# Reading a Minibinder Interface, Edit by Edit

The target is a serine/threonine protein kinase from the Terrabacteria group; the sequence shown may be one domain of it.

Target sequence: MADIQCPSCGLLHPDLGLPRPKGLLASGECYAASSQILSAFYLPALVSKRQYVVDAYACTHPDDTTRLGVQTTALCLMTLQLYMECGQAVAEGSAMHREMMQSRPDFFTPLARPPLGHLPTFQIFEGVLDTERGRLAREWAEQVWQAWSPHHAQVRAWNLRLVPHRVSS

Starting minibinder, the first working design: DDDLEWMFDNLEYEANYVEGVADLIKYHIEKGEPGSESFKIQIDELIEDLDHLLEQIDRIIEYLKQ

Predicted starting complex, target first:
């Protein structure tokens, strides 16, 4: 059977009819493959870094057509900004999302998708040793953050409003 | 009601996180690897995510009681 492509990253895969994830512009097959990569981070030495993968994947598969998608892109870009520019530990990434959601983020707006086609895909993790996964995840997340540079000012403003203690710490 | 609407947006986001961890656990079961250290860590995260989901539900319930 002919392969089809993930609508965001262009990953070629068989058409298995897998359901698309909510809040992401991704084929179900791409999401399933990325989940297999993410599962390799569930070890004591790596689990603290899993949010690099979660946030980078979300920000390379933005869905600006649904409220869930707009929120997902905003929250994941916000945590990337905190990791990359504010010295915040990736181990606290899910706690950061929770803090952001306790505020009233009624001002999240769709952000225009920047050029993302030059970014590596999650396939960079295939066949990779445990000792390299953490470094690759950080490097991927950093490249994703840099690709979103047209919106850095907006993301910084969101963090300053919703989690100011994380920006100035 | 804009407040209630964003509370339900947050609820949907939390539910999506729970679903994501459940997908990872399902993958381990299909591979025949239940009981691994990775599986235990995933279960612990599922429990934490469920607690966060319940907290959001509680926030909605408290809002509706006003």
């Amino acid at each position: 059977m002919a392969d089809i492509q993930c609508p965001s990253c262009g990953l070629l895969h068989p058409d298995l009819g897998l359901p698309r994830p909510k809040g992401l512009l991704a084929s179900g097959e791409c999401y399933a493959a990325s989940s297999q990569i993410l599962s390799a981070f569930y070890l004591p030495a790596l689990v603290s870094k899993r949010q690099y993968v979660v946030d980078a994947y979300a920000c390379t598969h933005p869905d600006d057509t649904t409220r869930l998608g707009v929120q997902t892109t905003a929250l994941c870009l916000m945590t990337l900004q905190l990791y990359m520019e504010c010295g915040q530990a990736v181990a606290e990434g899910s706690a950061m999302h929770r803090e952001m959601m306790q505020s009233r983020p009624d001002f999240f707006t769709p952000l225009a998708r920047p050029p993302l086609g030059h970014l590596p895909t999650f396939q960079i993790f295939e066949g990779v040793l445990d000792t390299e996964r953490g470094r690759l995840a950080r490097e991927w997340a950093e490249q994703v953050w840099q690709a979103w540079s047209p919106h850095h000012a907006q993301v910084r403003a969101w963090n300053l409003r919703l989690v100011p203690h994380r920006v100035s710490s | 009601d804009d407040d209630l609407e964003w509370m339900f947006d947050n609820l949907e986001y939390e539910a999506n996180y729970v679903e994501g961890v459940a997908d990872l656990i399902k993958y381990h079961i299909e591979k025949g690897e239940p009981g691994s250290e990775s599986f235990k860590i995933q279960i612990d995260e599922l429990i934490e995510d469920l607690d966060h989901l319940l907290e959001q539900i509680d926030r909605i319930i408290e809002y509706l009681k006003q």

Every structure and every binding outcome described here comes from computation; none has been measured in a laboratory.

## 1. Valine in place of Ile41

Ile41 sits on the binder's second helix, and valine is a slightly smaller side chain of the same greasy kind. Does the trim help or hurt?

Prediction: affinity is lower, so the working design keeps Ile41. The isoleucine packs against the target's Tyr42, Leu43, Pro44 and Val47. Valine holds on to most of that patch but loses Leu43. Elsewhere, the binder's Glu45 gives up its hydrogen bond to the target's Tyr42. A likely reason is that the smaller side chain fills this nonpolar patch less completely.

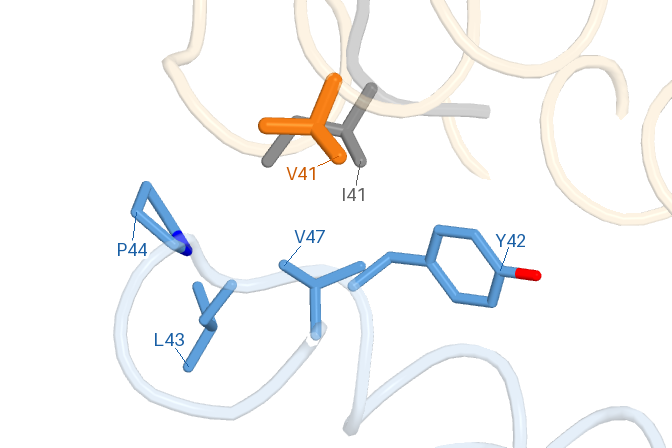
Valine in place of Ile41, with the old side chain in gray, the new one in orange and the target's Tyr42, Leu43, Pro44 and Val47 in blue. Each close-up shows one of several predicted models, with close polar atoms joined by dashes; only those that persist from model to model count as bonds in the text.

## 2. Asparagine in place of Ser38

Ser38 lies one turn earlier on the second helix. Asparagine is also polar, but larger. Is there something to gain from a longer reach?

Prediction: this edit ranks worse, and Ser38 stays. Serine hydrogen-bonds to the backbone of the target's Tyr42 and packs on that residue. Asparagine keeps those contacts and adds a hydrogen bond to the backbone of Ser39 and packing on Leu43. On paper that looks richer, so the local contacts don't explain the result. One possible cost is nearby: the binder's Ile41 no longer packs on the target's Val47.

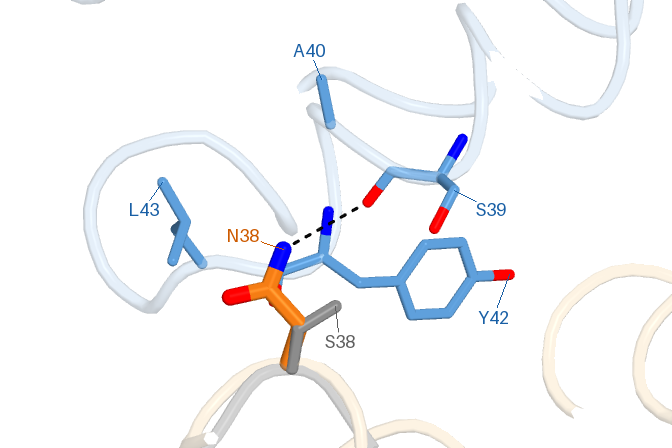
Asparagine in place of Ser38, shown with the target's Ser39, Ala40, Tyr42 and Leu43.

## 3. Phenylalanine in place of Leu24

Leu24 is near the end of the first helix. Phenylalanine is nonpolar too, but bulkier and aromatic. Would a bigger greasy group do better here?

Prediction: the edit is computed to be strongly unfavorable, a large loss, and the working design is unchanged. Leucine packs on the target's Ser35, Leu38, Ser39 and Tyr42, and phenylalanine touches the same residues. The contact list therefore hides the problem. The ring may simply be too large for a space that suits leucine, though that remains an inference.

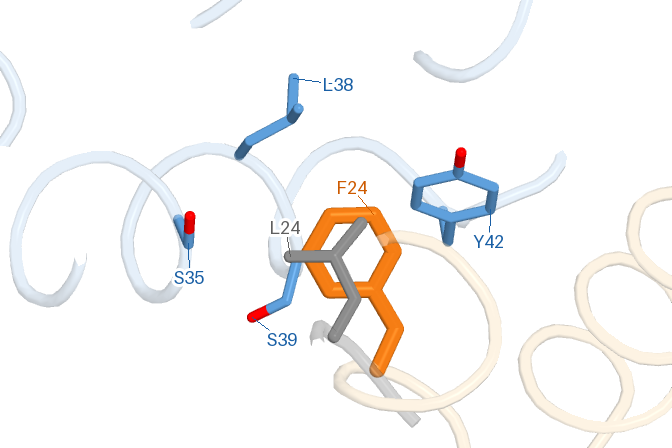
Phenylalanine in place of Leu24, shown with the target's Ser35, Leu38, Ser39 and Tyr42.

## 4. Tryptophan in place of His52

His52 is on the second helix. Tryptophan offers a much larger aromatic surface but is less polar. Which matters more at this spot?

Prediction: affinity is higher, and Trp52 enters the working design. Histidine hydrogen-bonds to the target's Arg98 and packs on it. Tryptophan loses that hydrogen bond but packs on Arg98, Met101 and Gln102 together, while the binder's Glu48 now packs on Arg98 as well. The broader aromatic surface probably more than repays the lost hydrogen bond.

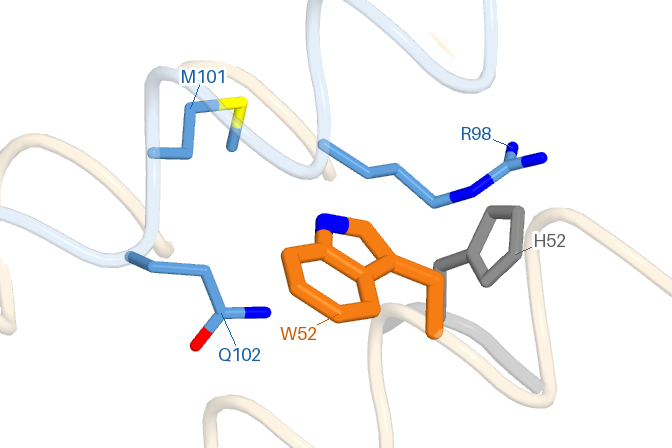
Tryptophan in place of His52, shown with the target's Arg98, Met101 and Gln102.

## 5. Tryptophan in place of Tyr13

Tyr13 sits in the middle of the first helix. Can a larger aromatic side chain take over from tyrosine?

Prediction: the edit is expected to reduce affinity, so Tyr13 remains. Tyrosine packs on the target's Leu68, Gln71, Thr72, Leu75 and Met101 and hydrogen-bonds to His97. Tryptophan packs on His97 instead of bonding to it, and loses Gln71 and Thr72. The binder's Asn10 also drops its hydrogen bonds to Gln71 and to the backbone of Met101. Tryptophan is bulkier and has no hydroxyl, which may be why it replaces tyrosine poorly.

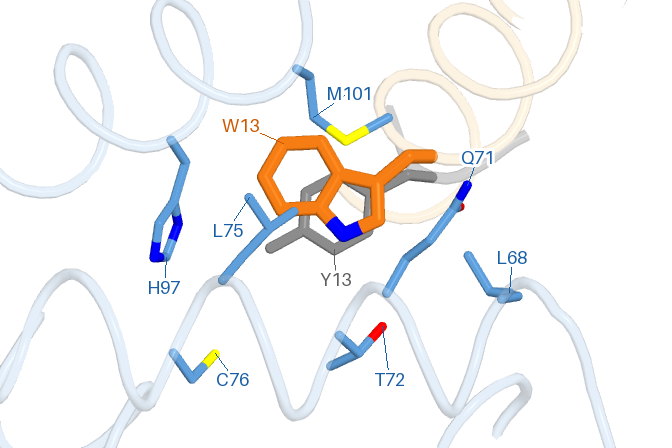
Tryptophan in place of Tyr13, shown with the target's Leu68, Gln71, Thr72, Leu75, Cys76, His97 and Met101.

## 6. Asparagine in place of Tyr13

The same position now receives a small polar side chain. Can polarity alone do the job?

Prediction: this version ranks worse, and Tyr13 stays. Asparagine only grazes the target's Gln71 and Leu75, so most of the tyrosine's packing disappears. The binder's Tyr17 picks up a hydrogen bond to His97, but Asn10 loses its bonds to Gln71 and the Met101 backbone. The small side chain presumably cannot cover the surface that the aromatic ring covers.

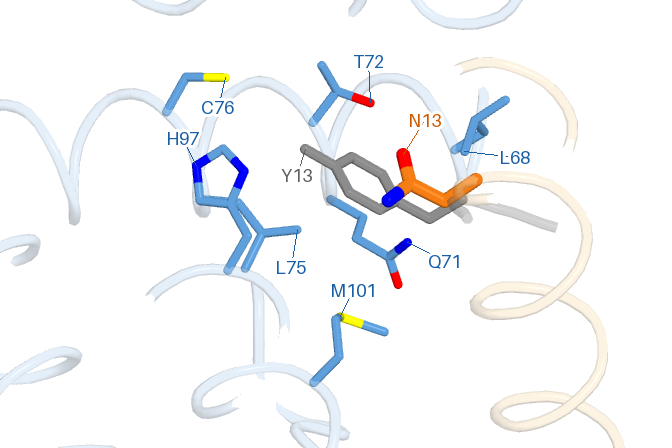
Asparagine in place of Tyr13, shown with the target's Leu68, Gln71, Thr72, Leu75, Cys76, His97 and Met101.

## 7. Alanine in place of Glu12

Glu12 neighbors Tyr13 on the first helix. Alanine removes both its length and its charge. How much was the side chain contributing?

Prediction: a loss in affinity, leaving Glu12 in place. Glutamate packs on the target's Leu68, whereas alanine makes no lasting contact. Asn10 again loses its hydrogen bonds to Gln71 and the Met101 backbone, and the binder's Trp6 moves off Ser103. The short side chain probably cannot reach Leu68, though the changes nearby may matter as much.

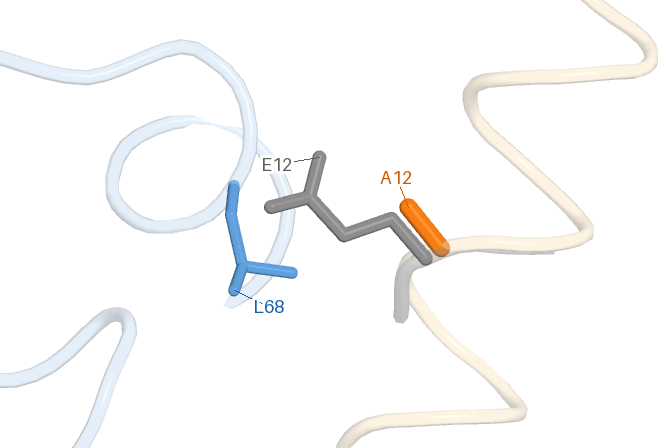
Alanine in place of Glu12, shown with the target's Leu68.

## 8. Glutamate in place of Asp9

Asp9, on the first helix, forms a salt bridge with the target's Arg67. Glutamate keeps the negative charge on a longer side chain. Is extra reach useful?

Prediction: the edit is computed to be unfavorable, and Asp9 is retained. Glutamate preserves the salt bridge, packs on Arg67 and Gln71, and gains a hydrogen bond to Gln71. Yet Asn10 loses its own bond to Gln71, and the binder's Glu5 stops packing on Arg67. The longer acid may be displacing its neighbors rather than adding to them.

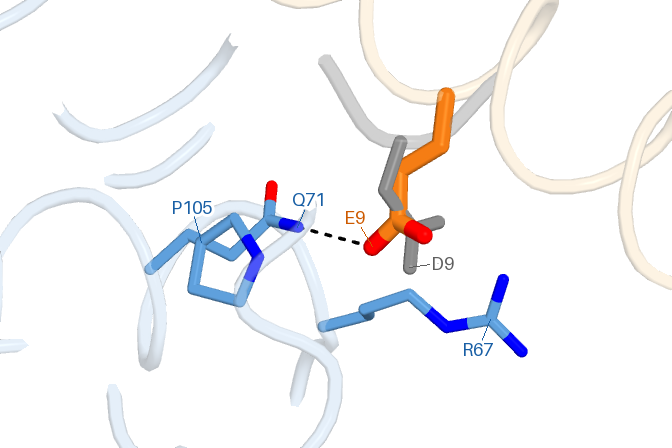
Glutamate in place of Asp9, shown with the target's Arg67, Gln71 and Pro105.

## 9. Phenylalanine in place of Tyr17

Phenylalanine is tyrosine without its hydroxyl. At position 17 of the first helix, does that one group matter?

Prediction: affinity is lower without it, so Tyr17 stays. Tyrosine hydrogen-bonds to the target's Gln51; phenylalanine cannot, and it finds no lasting contact in exchange. The binder's Asn16 also loses a hydrogen bond to the backbone of Lys22. The missing hydroxyl is the likeliest cause.

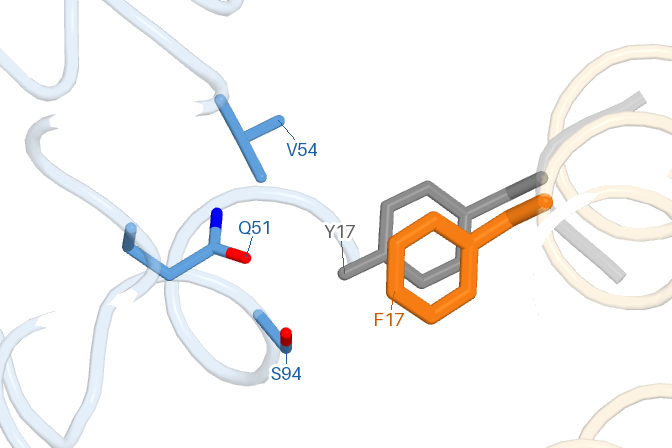
Phenylalanine in place of Tyr17, shown with the target's Gln51, Val54 and Ser94.

## 10. Tyrosine in place of Ile41

Valine tested a smaller side chain at position 41. What about a larger, aromatic one?

Prediction: this edit also ranks worse, and Ile41 is kept. Tyrosine still packs on the target's Tyr42, Leu43 and Pro44 but loses Val47. Farther away, Asn10 loses its hydrogen bonds to Gln71 and the Met101 backbone. Taken with the valine trial, this suggests that isoleucine's size suits the patch.

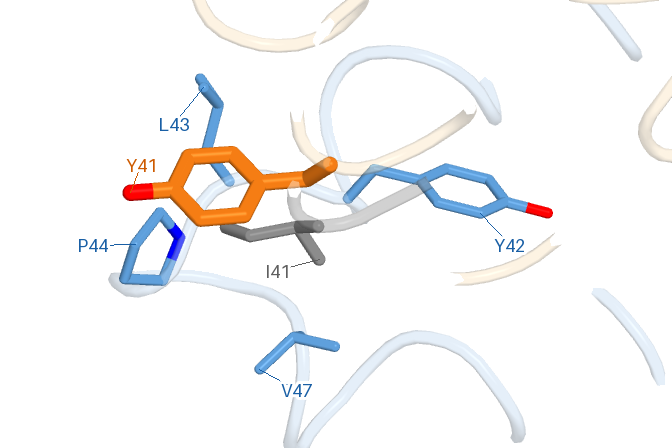
Tyrosine in place of Ile41, shown with the target's Tyr42, Leu43, Pro44 and Val47.

## 11. Asparagine in place of Gln56

Gln56 is farther along the second helix, and asparagine is the same kind of side chain, one carbon shorter. Does the difference register?

Prediction: affinity is essentially unchanged, and the edit is not carried forward. Glutamine makes only glancing contact with the target's Met101, and asparagine makes no steady contact at all. With so little at stake, a neutral result is unsurprising.

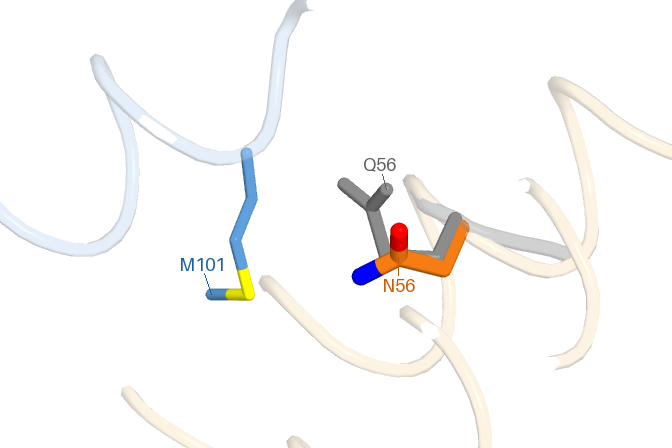
Asparagine in place of Gln56, shown with the target's Met101.

## 12. Methionine in place of Glu12

Alanine shortened position 12. Methionine restores length but not charge. Is a long, greasy side chain a fair substitute beside Leu68?

Prediction: the edit is expected to reduce affinity, so Glu12 remains. Despite its length, methionine keeps no steady contact with the target's Leu68. Asn10 loses its hydrogen bonds to Gln71 and the Met101 backbone, as it does with alanine. Length alone evidently doesn't replace glutamate here; its charge may matter, but the contacts show no charged partner for it.

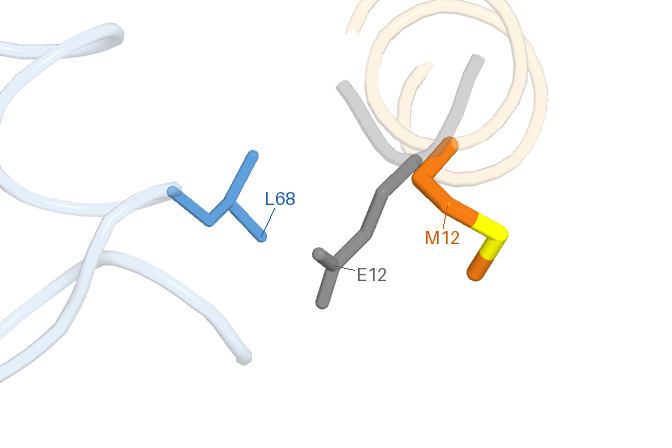
Methionine in place of Glu12, shown with the target's Leu68.

## 13. Alanine in place of Tyr13

Alanine strips position 13 nearly bare. How much of the interface depends on that ring?

Prediction: a large loss, and Tyr13 stays. Alanine only brushes the target's Leu68. Losses spread along the first helix: the binder's Asp3 gives up its salt bridge with Arg104, and Glu5 no longer packs on Arg67. Removing so much aromatic surface likely takes away a major support of the interface.

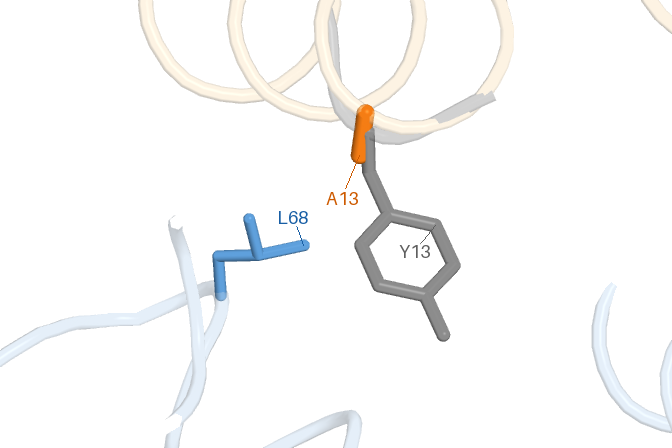
Alanine in place of Tyr13, shown with the target's Leu68 and with the old binder laid onto the new pose.

## 14. Methionine in place of Gln42

Gln42 is on the second helix, next to Ile41. Methionine has similar length but is nonpolar. Does this spot prefer a greasy side chain?

Prediction: the edit is expected to enhance affinity, and Met42 joins Trp52 in the working design. Glutamine packs on the target's Tyr42; methionine does too, and adds Ser39. A flexible nonpolar side chain probably suits packing against the aromatic Tyr42 better than a polar one.

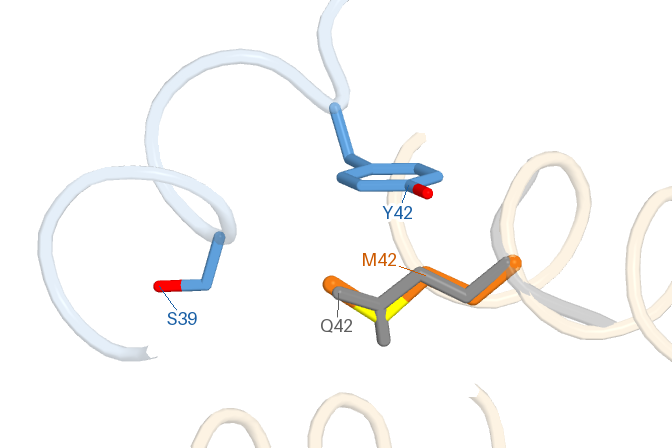
Methionine in place of Gln42, shown with the target's Ser39 and Tyr42.

## 15. Tryptophan in place of Tyr13, with Met42 present

The working design has changed since tryptophan was first placed at position 13. Does the new background change the answer?

Prediction: it does not; the edit ranks worse again, and Tyr13 is kept. Tryptophan packs on the target's Thr72, Leu75, His97 and Met101, but loses Leu68, Gln71 and the hydrogen bond to His97. This time Asn10's hydrogen bonds are not among the losses, so they are not needed to account for the poorer rank. The missing hydroxyl remains a plausible reason.

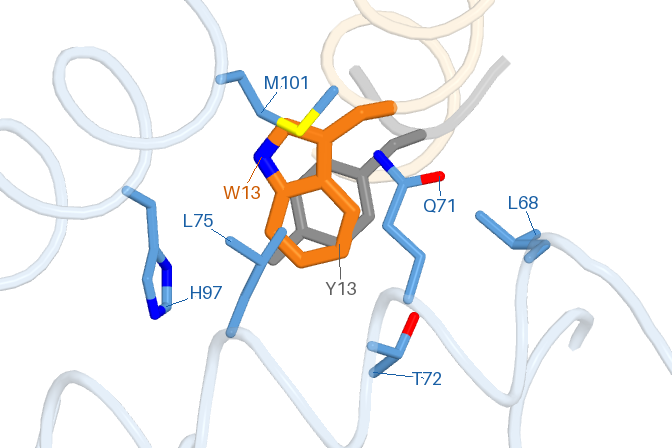
Tryptophan in place of Tyr13, shown with the target's Leu68, Gln71, Thr72, Leu75, His97 and Met101.

## 16. Tyrosine in place of Trp52

Tyrosine is aromatic like tryptophan, but smaller and with a hydroxyl. Could it combine packing with a hydrogen bond at position 52?

Prediction: affinity is lower, so Trp52 stays. Tyrosine packs on the target's Arg98 and does gain a hydrogen bond to Gln102, but its packing on Met101 is gone. Asn10 and Arg59 on the binder also lose hydrogen bonds to the Met101 backbone. The smaller ring probably covers too little of this surface.

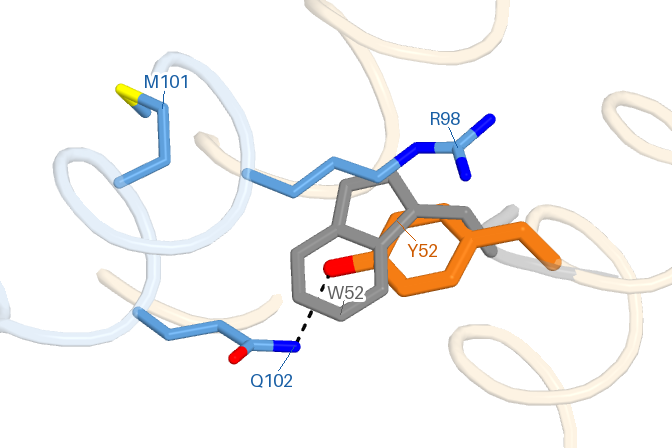
Tyrosine in place of Trp52, shown with the target's Arg98, Met101 and Gln102.

## The best design

The best design overall carries Trp52 and Met42, and it is predicted to bind far better than the starting minibinder.

Final sequence: DDDLEWMFDNLEYEANYVEGVADLIKYHIEKGEPGSESFKIMIDELIEDLDWLLEQIDRIIEYLKQ

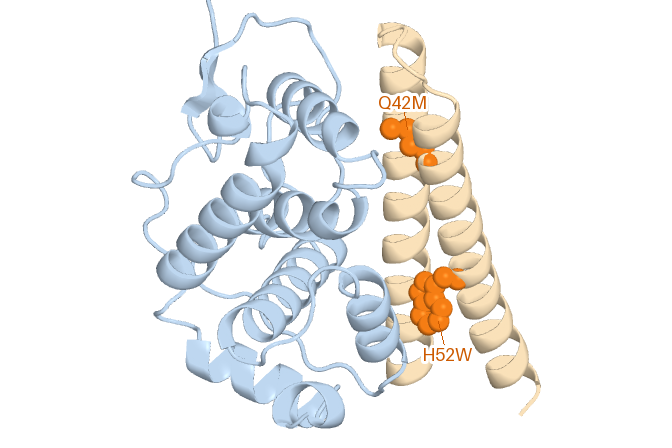
The whole final complex, with the target in pale blue, the binder in pale orange and the side chains that differ from the start as orange spheres.

## What this target wants from a binder

On the first helix, the predictions favor tyrosine at position 13, where it packs among the target's Leu68, Gln71, Thr72, Leu75 and Met101 and hydrogen-bonds to His97. Tryptophan, asparagine and alanine all rank worse there, alanine by a wide margin. Tyr17 appears to need its hydroxyl for Gln51. Aspartate at position 9 is preferred to glutamate opposite Arg67, and glutamate at position 12 to alanine or methionine, though the reason there is unclear. Leu24 should stay leucine, since phenylalanine is predicted to be much worse.

On the second helix, position 52 favors a broad aromatic side chain over Arg98, Met101 and Gln102, with tryptophan ahead of both histidine and tyrosine. Around the target's Tyr42, the predictions favor isoleucine at position 41, methionine at position 42 and a small serine at position 38. Position 56 seems to matter little, at least for glutamine against asparagine.

What to avoid is shrinking the side chains that cover nonpolar surface, or assuming that a bigger one must fit. Nor is a longer list of contacts a reliable guide: Asn38 and Glu9 both add some and still rank worse. Several unfavorable edits also coincide with lost hydrogen bonds from Asn10, which makes that residue worth protecting, although it is never edited itself and its own contribution remains untested.